The target was an ester cyclase from Deinococcus.

Target sequence: MSEANRSIFQHFLDEVVERGNLSVIEDVISPQFLNHDPRLPHLPPDLEGEKRFFAELHASFESLEVQVQEFRAFQELVVCRSTWSGMHVGTFAGLPCTRRRVSLEVVDILKFRDGFLMERWGLLDHWHLLNQLKGDPT

Starting minibinder sequence: MSKKDLLEIIKIVLNLVEMILNRQDSEEKKAGKKQLKKLRKSIEKAGQKKLARYFEVILKSMEKGLTVVEMLKKIEAQ

Backbone model:
């Protein structure tokens, strides 16, 4: 039960975040999904927002890797702290391409129901990401 | 959710807090604190009052310059 939810999110990390298989998003995330903490300010707090985020992520970064640091399941909740890294090859959040390899820490607090992700709370250390991207002037 | 489960969630969050506190750039630290404040508000709005209270202890402890070990001890004493 709780282990199944962890396995579902591991599959999401592998296929969506690392590999860019964006069709998997709808296999994992409910059409009624609510993101309490949208990943970027302009994104809607729903399934469409997640699709747009990962489309932008994979348009802007290549060689994406996810390292899971902590990964716990508590009945319907999954809590994951992971490090995402990739090479910045396109415009992201308004910043032009830098060719820099960068990383960020992500905490996801995820609520599942009937094998689908229903709600997310999260922290994304995006300021650290932006500082890495702002290294050399272009 | 039991107190044991809540403390495990808090330990995961504290690992991120420690990384934020170890940043050299003061603006990165400030931004991390702001994101944590936002997370506390969203958790409280969802009715998770005990978890939100633990986040408030973390935020106040960050202002006082406490270590994450000291933060965890304060939370465990709640």
């Amino acid at each position: 039960m709780s282990e199944a939810n962890r396995s579902i999110f591991q599959h999401f990390l592998d296929e969506v975040v690392e590999r860019g298989n964006l069709s998997v998003i709808e296999d994992v995330i409910s059409p009624q999904f609510l993101n309490h903490d949208p990943r970027l300010p302009h994104l809607p707090p729903d399934l469409e927002g997640e699709k747009r985020f990962f489309a932008e992520l994979h348009a802007s970064f290549e060689s994406l890797e996810v390292q899971v640091q902590e990964f716990r399941a508590f009945q319907e909740l999954v809590v994951c702290r992971s490090t995402w890294s990739g090479m910045h090859v396109g415009t992201f959040a308004g910043l032009p391409c830098t060719r820099r390899r960068v990383s960020l820490e992500v905490v996801d607090i995820l609520k599942f129901r009937d094998g689908f992700l229903m709600e997310r709370w999260g922290l994304l250390d995006h300021w650290h990401l932006l500082n890495q991207l702002k290294g050399d002037p272009t | 959710m039991s107190k044991k489960d809540l403390l495990e969630i808090i330990k995961i969050v504290l690992n991120l807090v420690e990384m934020i506190l170890n940043r050299q750039d003061s603006e990165e630290k400030k931004a991390g604190k702001k994101q944590l404040k936002k997370l506390r508000k969203s958790i409280e709005k969802a009715g998770q009052k005990k978890l939100a209270r633990y986040f408030e202890v973390i935020l106040k402890s960050m202002e006082k310059g406490l270590t994450v070990v000291e933060m965890l001890k304060k939370i465990e004493a709640q």

All structures here were computer models, and every effect on binding was predicted from them rather than measured.

## Design 1: L36→F

L36, in the binder's second helix, only grazed target L123. With L36→F, predicted binding went up. The phenylalanine packed against L123, probably because its larger ring reached a hydrophobic surface that leucine could barely cover. This became the working design.

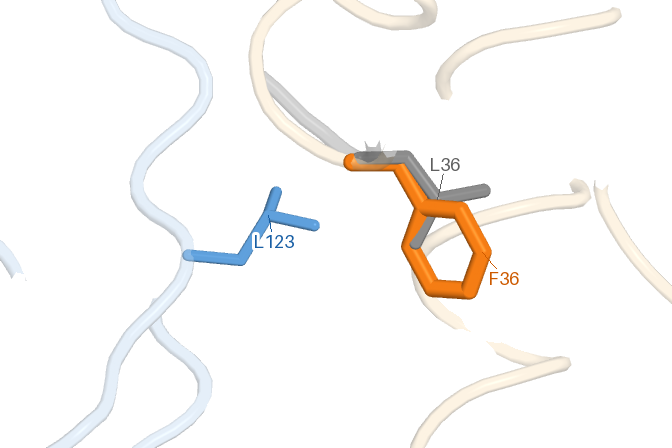
L36→F beside target L123, with the old side chain in gray, the new one in orange and target residues in blue. The close-ups each come from a single predicted structure, whose polar contacts are dashed; the description keeps to bonds found in a majority of the models.

## Design 2: E8→Q and I9→V

In the binder's first helix, E8 formed a salt bridge with target R72 and lay against F74, while I9 packed on target F74 and V79. When the pair was examined, the predicted result was a loss relative to the working design. Both new residues kept the packing partners, but neutral Q8 gave up the salt bridge, and binder F36 left target L123. The missing charge was a plausible cause, though it was not tested alone. Both mutations were dropped.

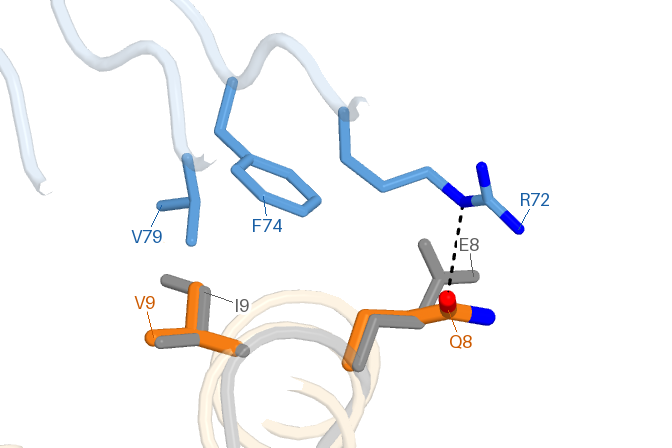
E8→Q and I9→V with target R72, F74 and V79.

## Design 3: D5→A and R23→Q

These mutations sat at opposite ends of the first helix. D5 touched target F74, and R23 formed a salt bridge with target D125 while resting on H128. Predicted affinity fell sharply. A5 still met F74, but Q23 packed on target W127 instead, and the binder shifted, losing the hydrogen bond from its N15 to target E70. Removing the charge may have loosened an anchor, although D5→A could have contributed. Neither was kept.

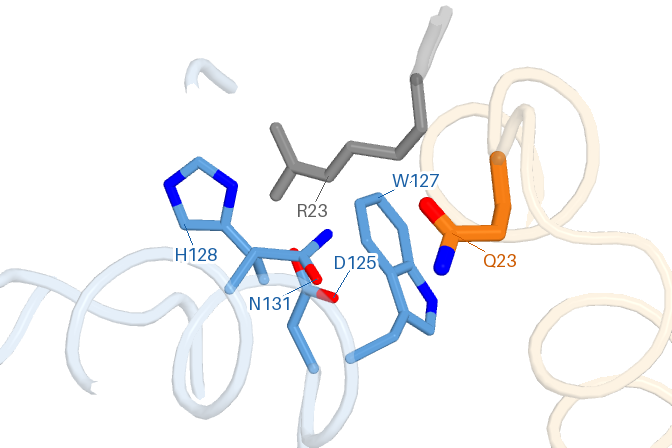
R23→Q with target D125, W127, H128 and N131.

## Design 4: Y54→W

Y54, in the third helix, had no stable contact with the target. With Y54→W, predicted binding went down. Tryptophan made no lasting contact either, and although binder Q35 gained packing on target L123, the contacts did not explain the loss. The working design kept Y54.

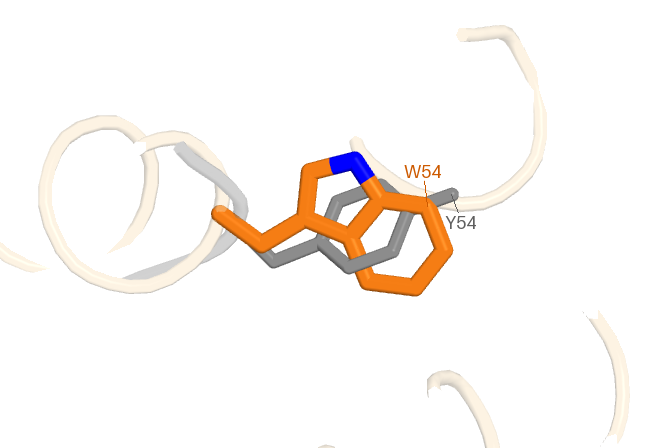
Y54→W, with no target residue near enough to draw.

## Design 5: I12→D

I12, midway along the first helix, packed against E70, R72 and V79 on the target's strands. For this variant, the prediction was a large loss against the working design. The binder could no longer be placed reliably, so no new contacts could be read. Aspartate probably failed because it put a charge, costly to strip of water, against hydrophobic V79 and near acidic E70. I12 stayed.

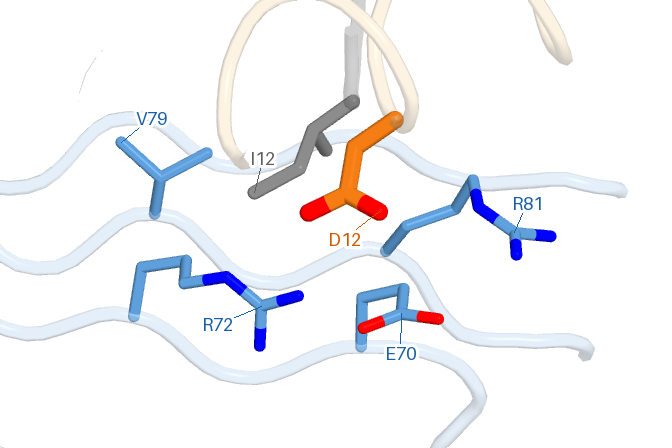
I12→D with target E70, R72, V79 and R81.

## Design 6: D5→V and L39→I

D5 lay against target F74, and L39, in the second helix, packed on target W121 and L123. Predicted affinity was lower. V5 kept F74, but I39 held only L123, and the backbone hydrogen bond between binder S42 and target W121 disappeared. Isoleucine branches closer to the backbone than leucine and may have fitted poorly here, but the two effects could not be separated. Both were discarded.

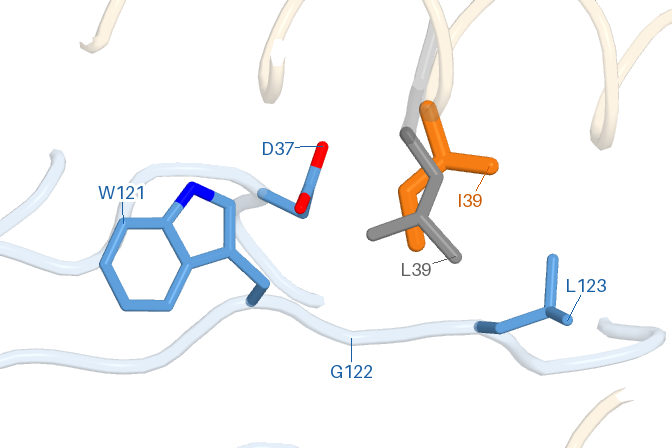
L39→I with target D37, W121, G122 and L123.

## Design 7: R23→K and E27→F

R23 paired with target D125 and packed on H128, while E27, in the second helix, just brushed target W127. With these mutations, predicted binding went down steeply. K23 preserved the salt bridge but lost H128, F27 packed on W127, and binder L16 lost target E105. Lysine lacks arginine's flat guanidinium group, so charge alone may have been insufficient; the bulky F27 could also have been responsible. The working design was unchanged.

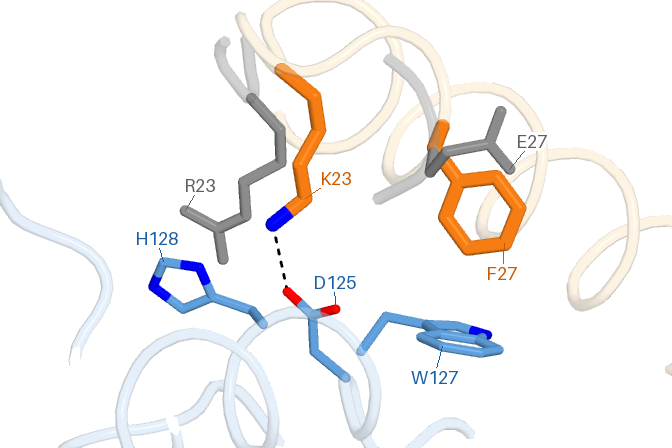
R23→K and E27→F with target D125, W127 and H128.

## Design 8: M19→I

M19, in the first helix, packed against target strand residue E105. Here the predicted result was a gain over the working design. I19 touched the same residue, so the contacts offered no explanation, though a less flexible side chain may have cost less to fix in place. M19→I joined L36→F in the working design.

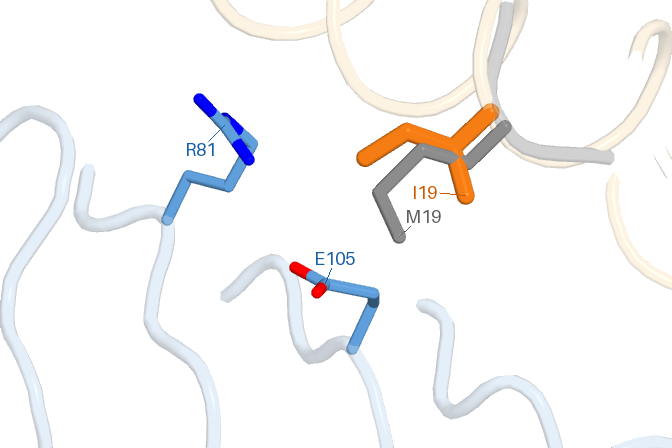
M19→I with target R81 and E105.

## Design 9: S42→E

S42, in the second helix, hydrogen-bonded to target D37 and, through its backbone, to target W121. Predicted affinity declined. E42 kept the backbone bond and packed on target H36, but the bond to D37 was gone. Replacing a hydroxyl donor with a negative charge near an aspartate was the likely cost. S42 was retained.

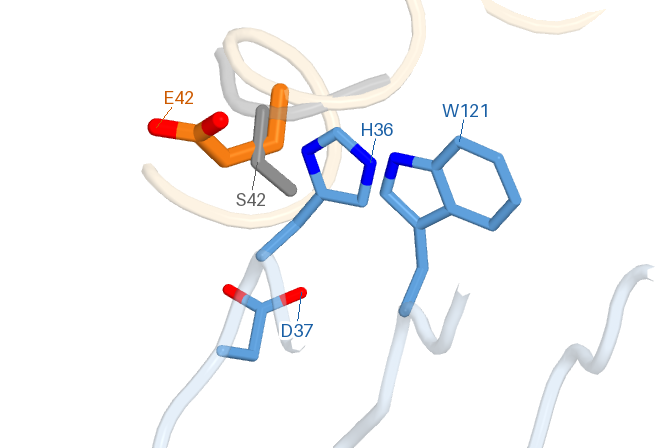
S42→E with target H36, D37 and W121.

## Design 10: Q48→E and Y54→W

Both positions lay in the third helix, and neither residue touched the target consistently. With the pair, predicted binding went up. The new side chains also stayed off the target, but the binder repositioned. Its L16 gained target V106, I20 reached target D125, and F55 reached target L77, while its E28 let go of target H128 and N131.

The benefit therefore seemed indirect. Y54→W alone had been unfavorable in an earlier background, and Q48→E was never tried alone, so neither could take sole credit. Both entered the working design.

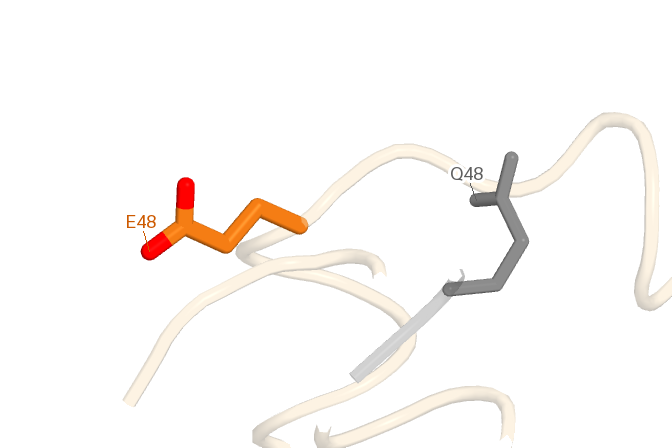
Q48→E, with the old binder overlaid on the new pose and no target residue near enough to draw.

## Design 11: I9→W

I9 sat in the first helix against target F74 and V79. The predicted result for tryptophan was a large loss relative to the working design. W9 spread over target R72, A73, F74, L77, V78 and V79, but binder M1 and F55 lost target L77, and binder E8 lost target F74. The big ring apparently crowded out its neighbors, a reminder that more contacts for one residue need not improve an interface. I9 stayed.

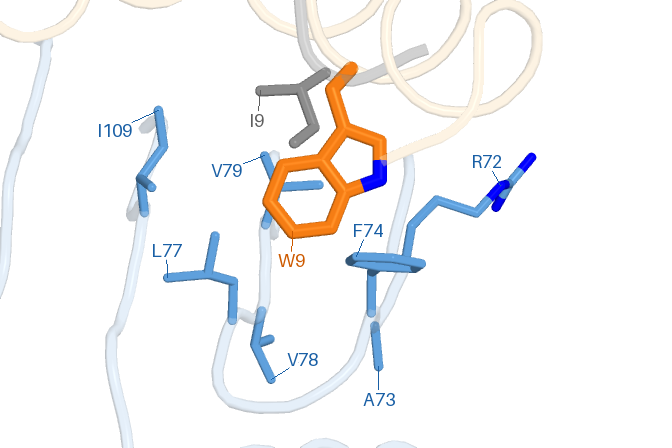
I9→W with target R72, A73, F74, L77, V78, V79 and I109.

## Design 12: F55→E

F55, in the third helix, packed on target L77. Predicted affinity dropped heavily. E55 made no lasting contact, and nearby packing rearranged: binder L59 lost target I109 and W121, and binder M62 traded target I109 for L77. A charged side chain probably could not support this hydrophobic cluster. F55 was kept.

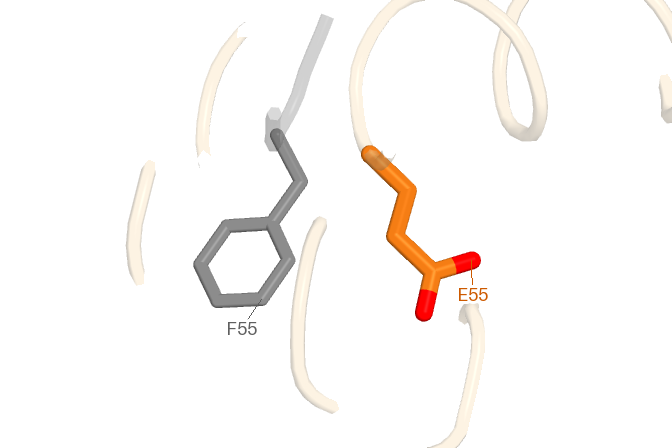
F55→E, with the old binder overlaid on the new pose and no target residue near enough to draw.

## Design 13: I9→A

This design returned to I9 and its contacts with target F74 and V79. With I9→A, predicted binding stayed about the same. Alanine kept F74 but lost V79, and binder M1 moved from target L77 to F74, perhaps compensating. The site seemed to tolerate a small side chain much better than an oversized one, which also pointed toward E8→Q as the likelier problem in design 2. The working design kept I9.

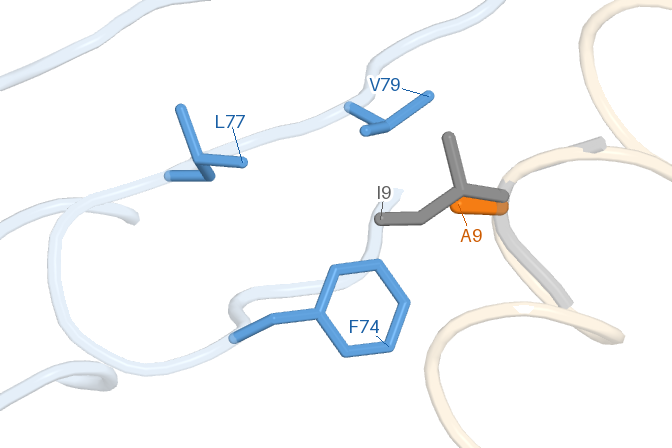
I9→A with target F74, L77 and V79.

## Design 14: A31→E

A31, in the second helix, had packed on target W127 at the start but no longer had a stable partner. The prediction for glutamate was near parity with the working design. E31 also made no lasting contact, suggesting that its charge stayed in solvent. It was not adopted.

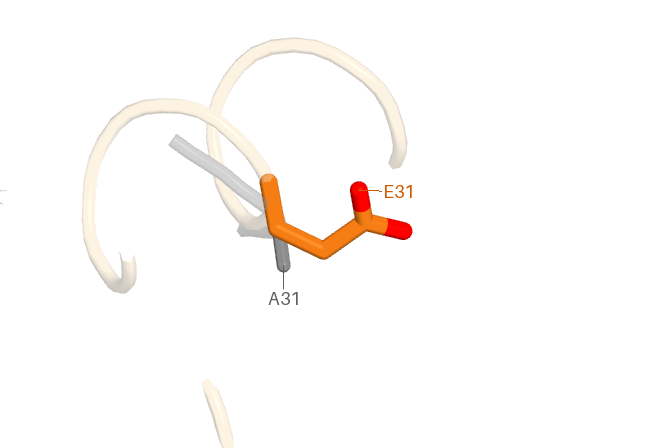
A31→E, with no target residue near enough to draw.

## Design 15: L16→F

L16, in the first helix, packed on target E105, V106, V107 and L123. Predicted affinity was essentially flat. F16 kept these partners and added target L124. Around target L123, binder M62 and M71 moved in as binder V68 withdrew. The site evidently had room for a ring, but the gains and losses may have canceled. L16 remained.

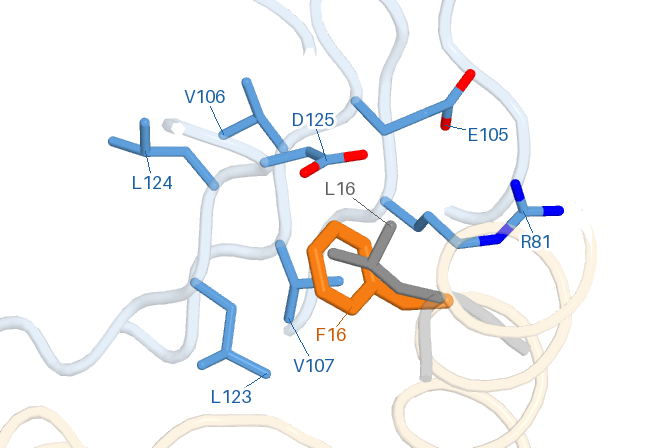
L16→F with target E105, V106, V107, L123 and L124.

## Design 16: D5→E and R23→S

D5 again started against target F74, and R23 against target D125 and H128. With this pair, predicted binding went down sharply. E5 kept F74, whereas short, uncharged S23 lost both partners and only skimmed target N131. The binder shifted, breaking the hydrogen bond from its N15 to target E70. The lost arginine was the likelier cause, though again it was not isolated. Neither mutation was carried forward.

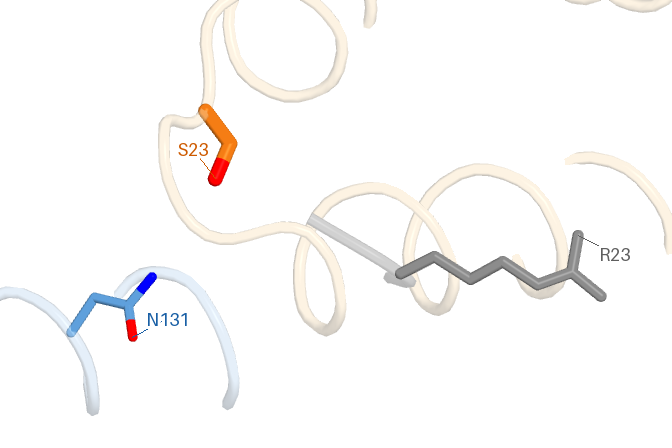
R23→S near target N131, with the old binder overlaid on the new pose.

## What the predictions favored

The best overall was design 10, carrying M19→I, L36→F, Q48→E and Y54→W. Its interface was modelled with confidence, and its predicted binding was far better than that of the start.

Final sequence: MSKKDLLEIIKIVLNLVEIILNRQDSEEKKAGKKQFKKLRKSIEKAGEKKLARWFEVILKSMEKGLTVVEMLKKIEAQ

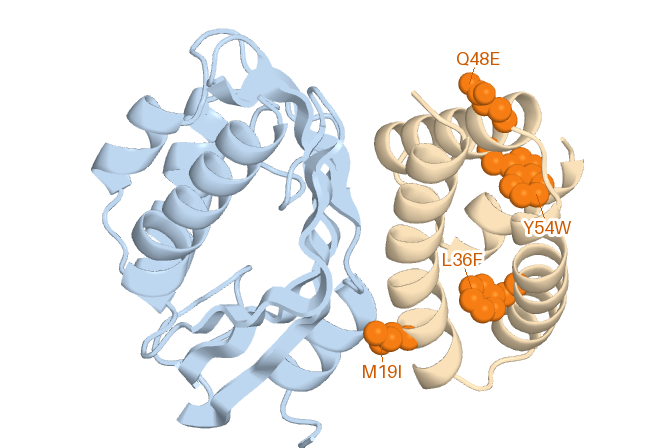
The final complex, with the target in pale blue, the binder in pale orange and the mutated side chains as orange spheres.

The predictions favored hydrophobic side chains along the binder's first helix, facing the target's strands: I12 against V79, leucine or phenylalanine at 16 against V107 and L123, isoleucine at 19 against E105, and isoleucine or alanine at 9 against F74. In the final pose, the third helix supplied further packing in place of the second, with F55 on target L77, and L59 and M62 on target I109 and W121. F36 had helped in the earlier pose but was no longer among the interface contacts.

Polar partners framed this packing: binder E8 with target R72, binder N15 with target E70, binder E63 with target W121, and binder R23 with target D125 and H128. Every design that replaced R23 fared far worse in the predictions, although each carried a second mutation.

The predictions argued against acidic residues at binder positions 12 and 55, tryptophan at 9 and, in the earlier pose, glutamate at 42. They favored a nonpolar center with side chains sized to fit, edged by charges complementary to the target's.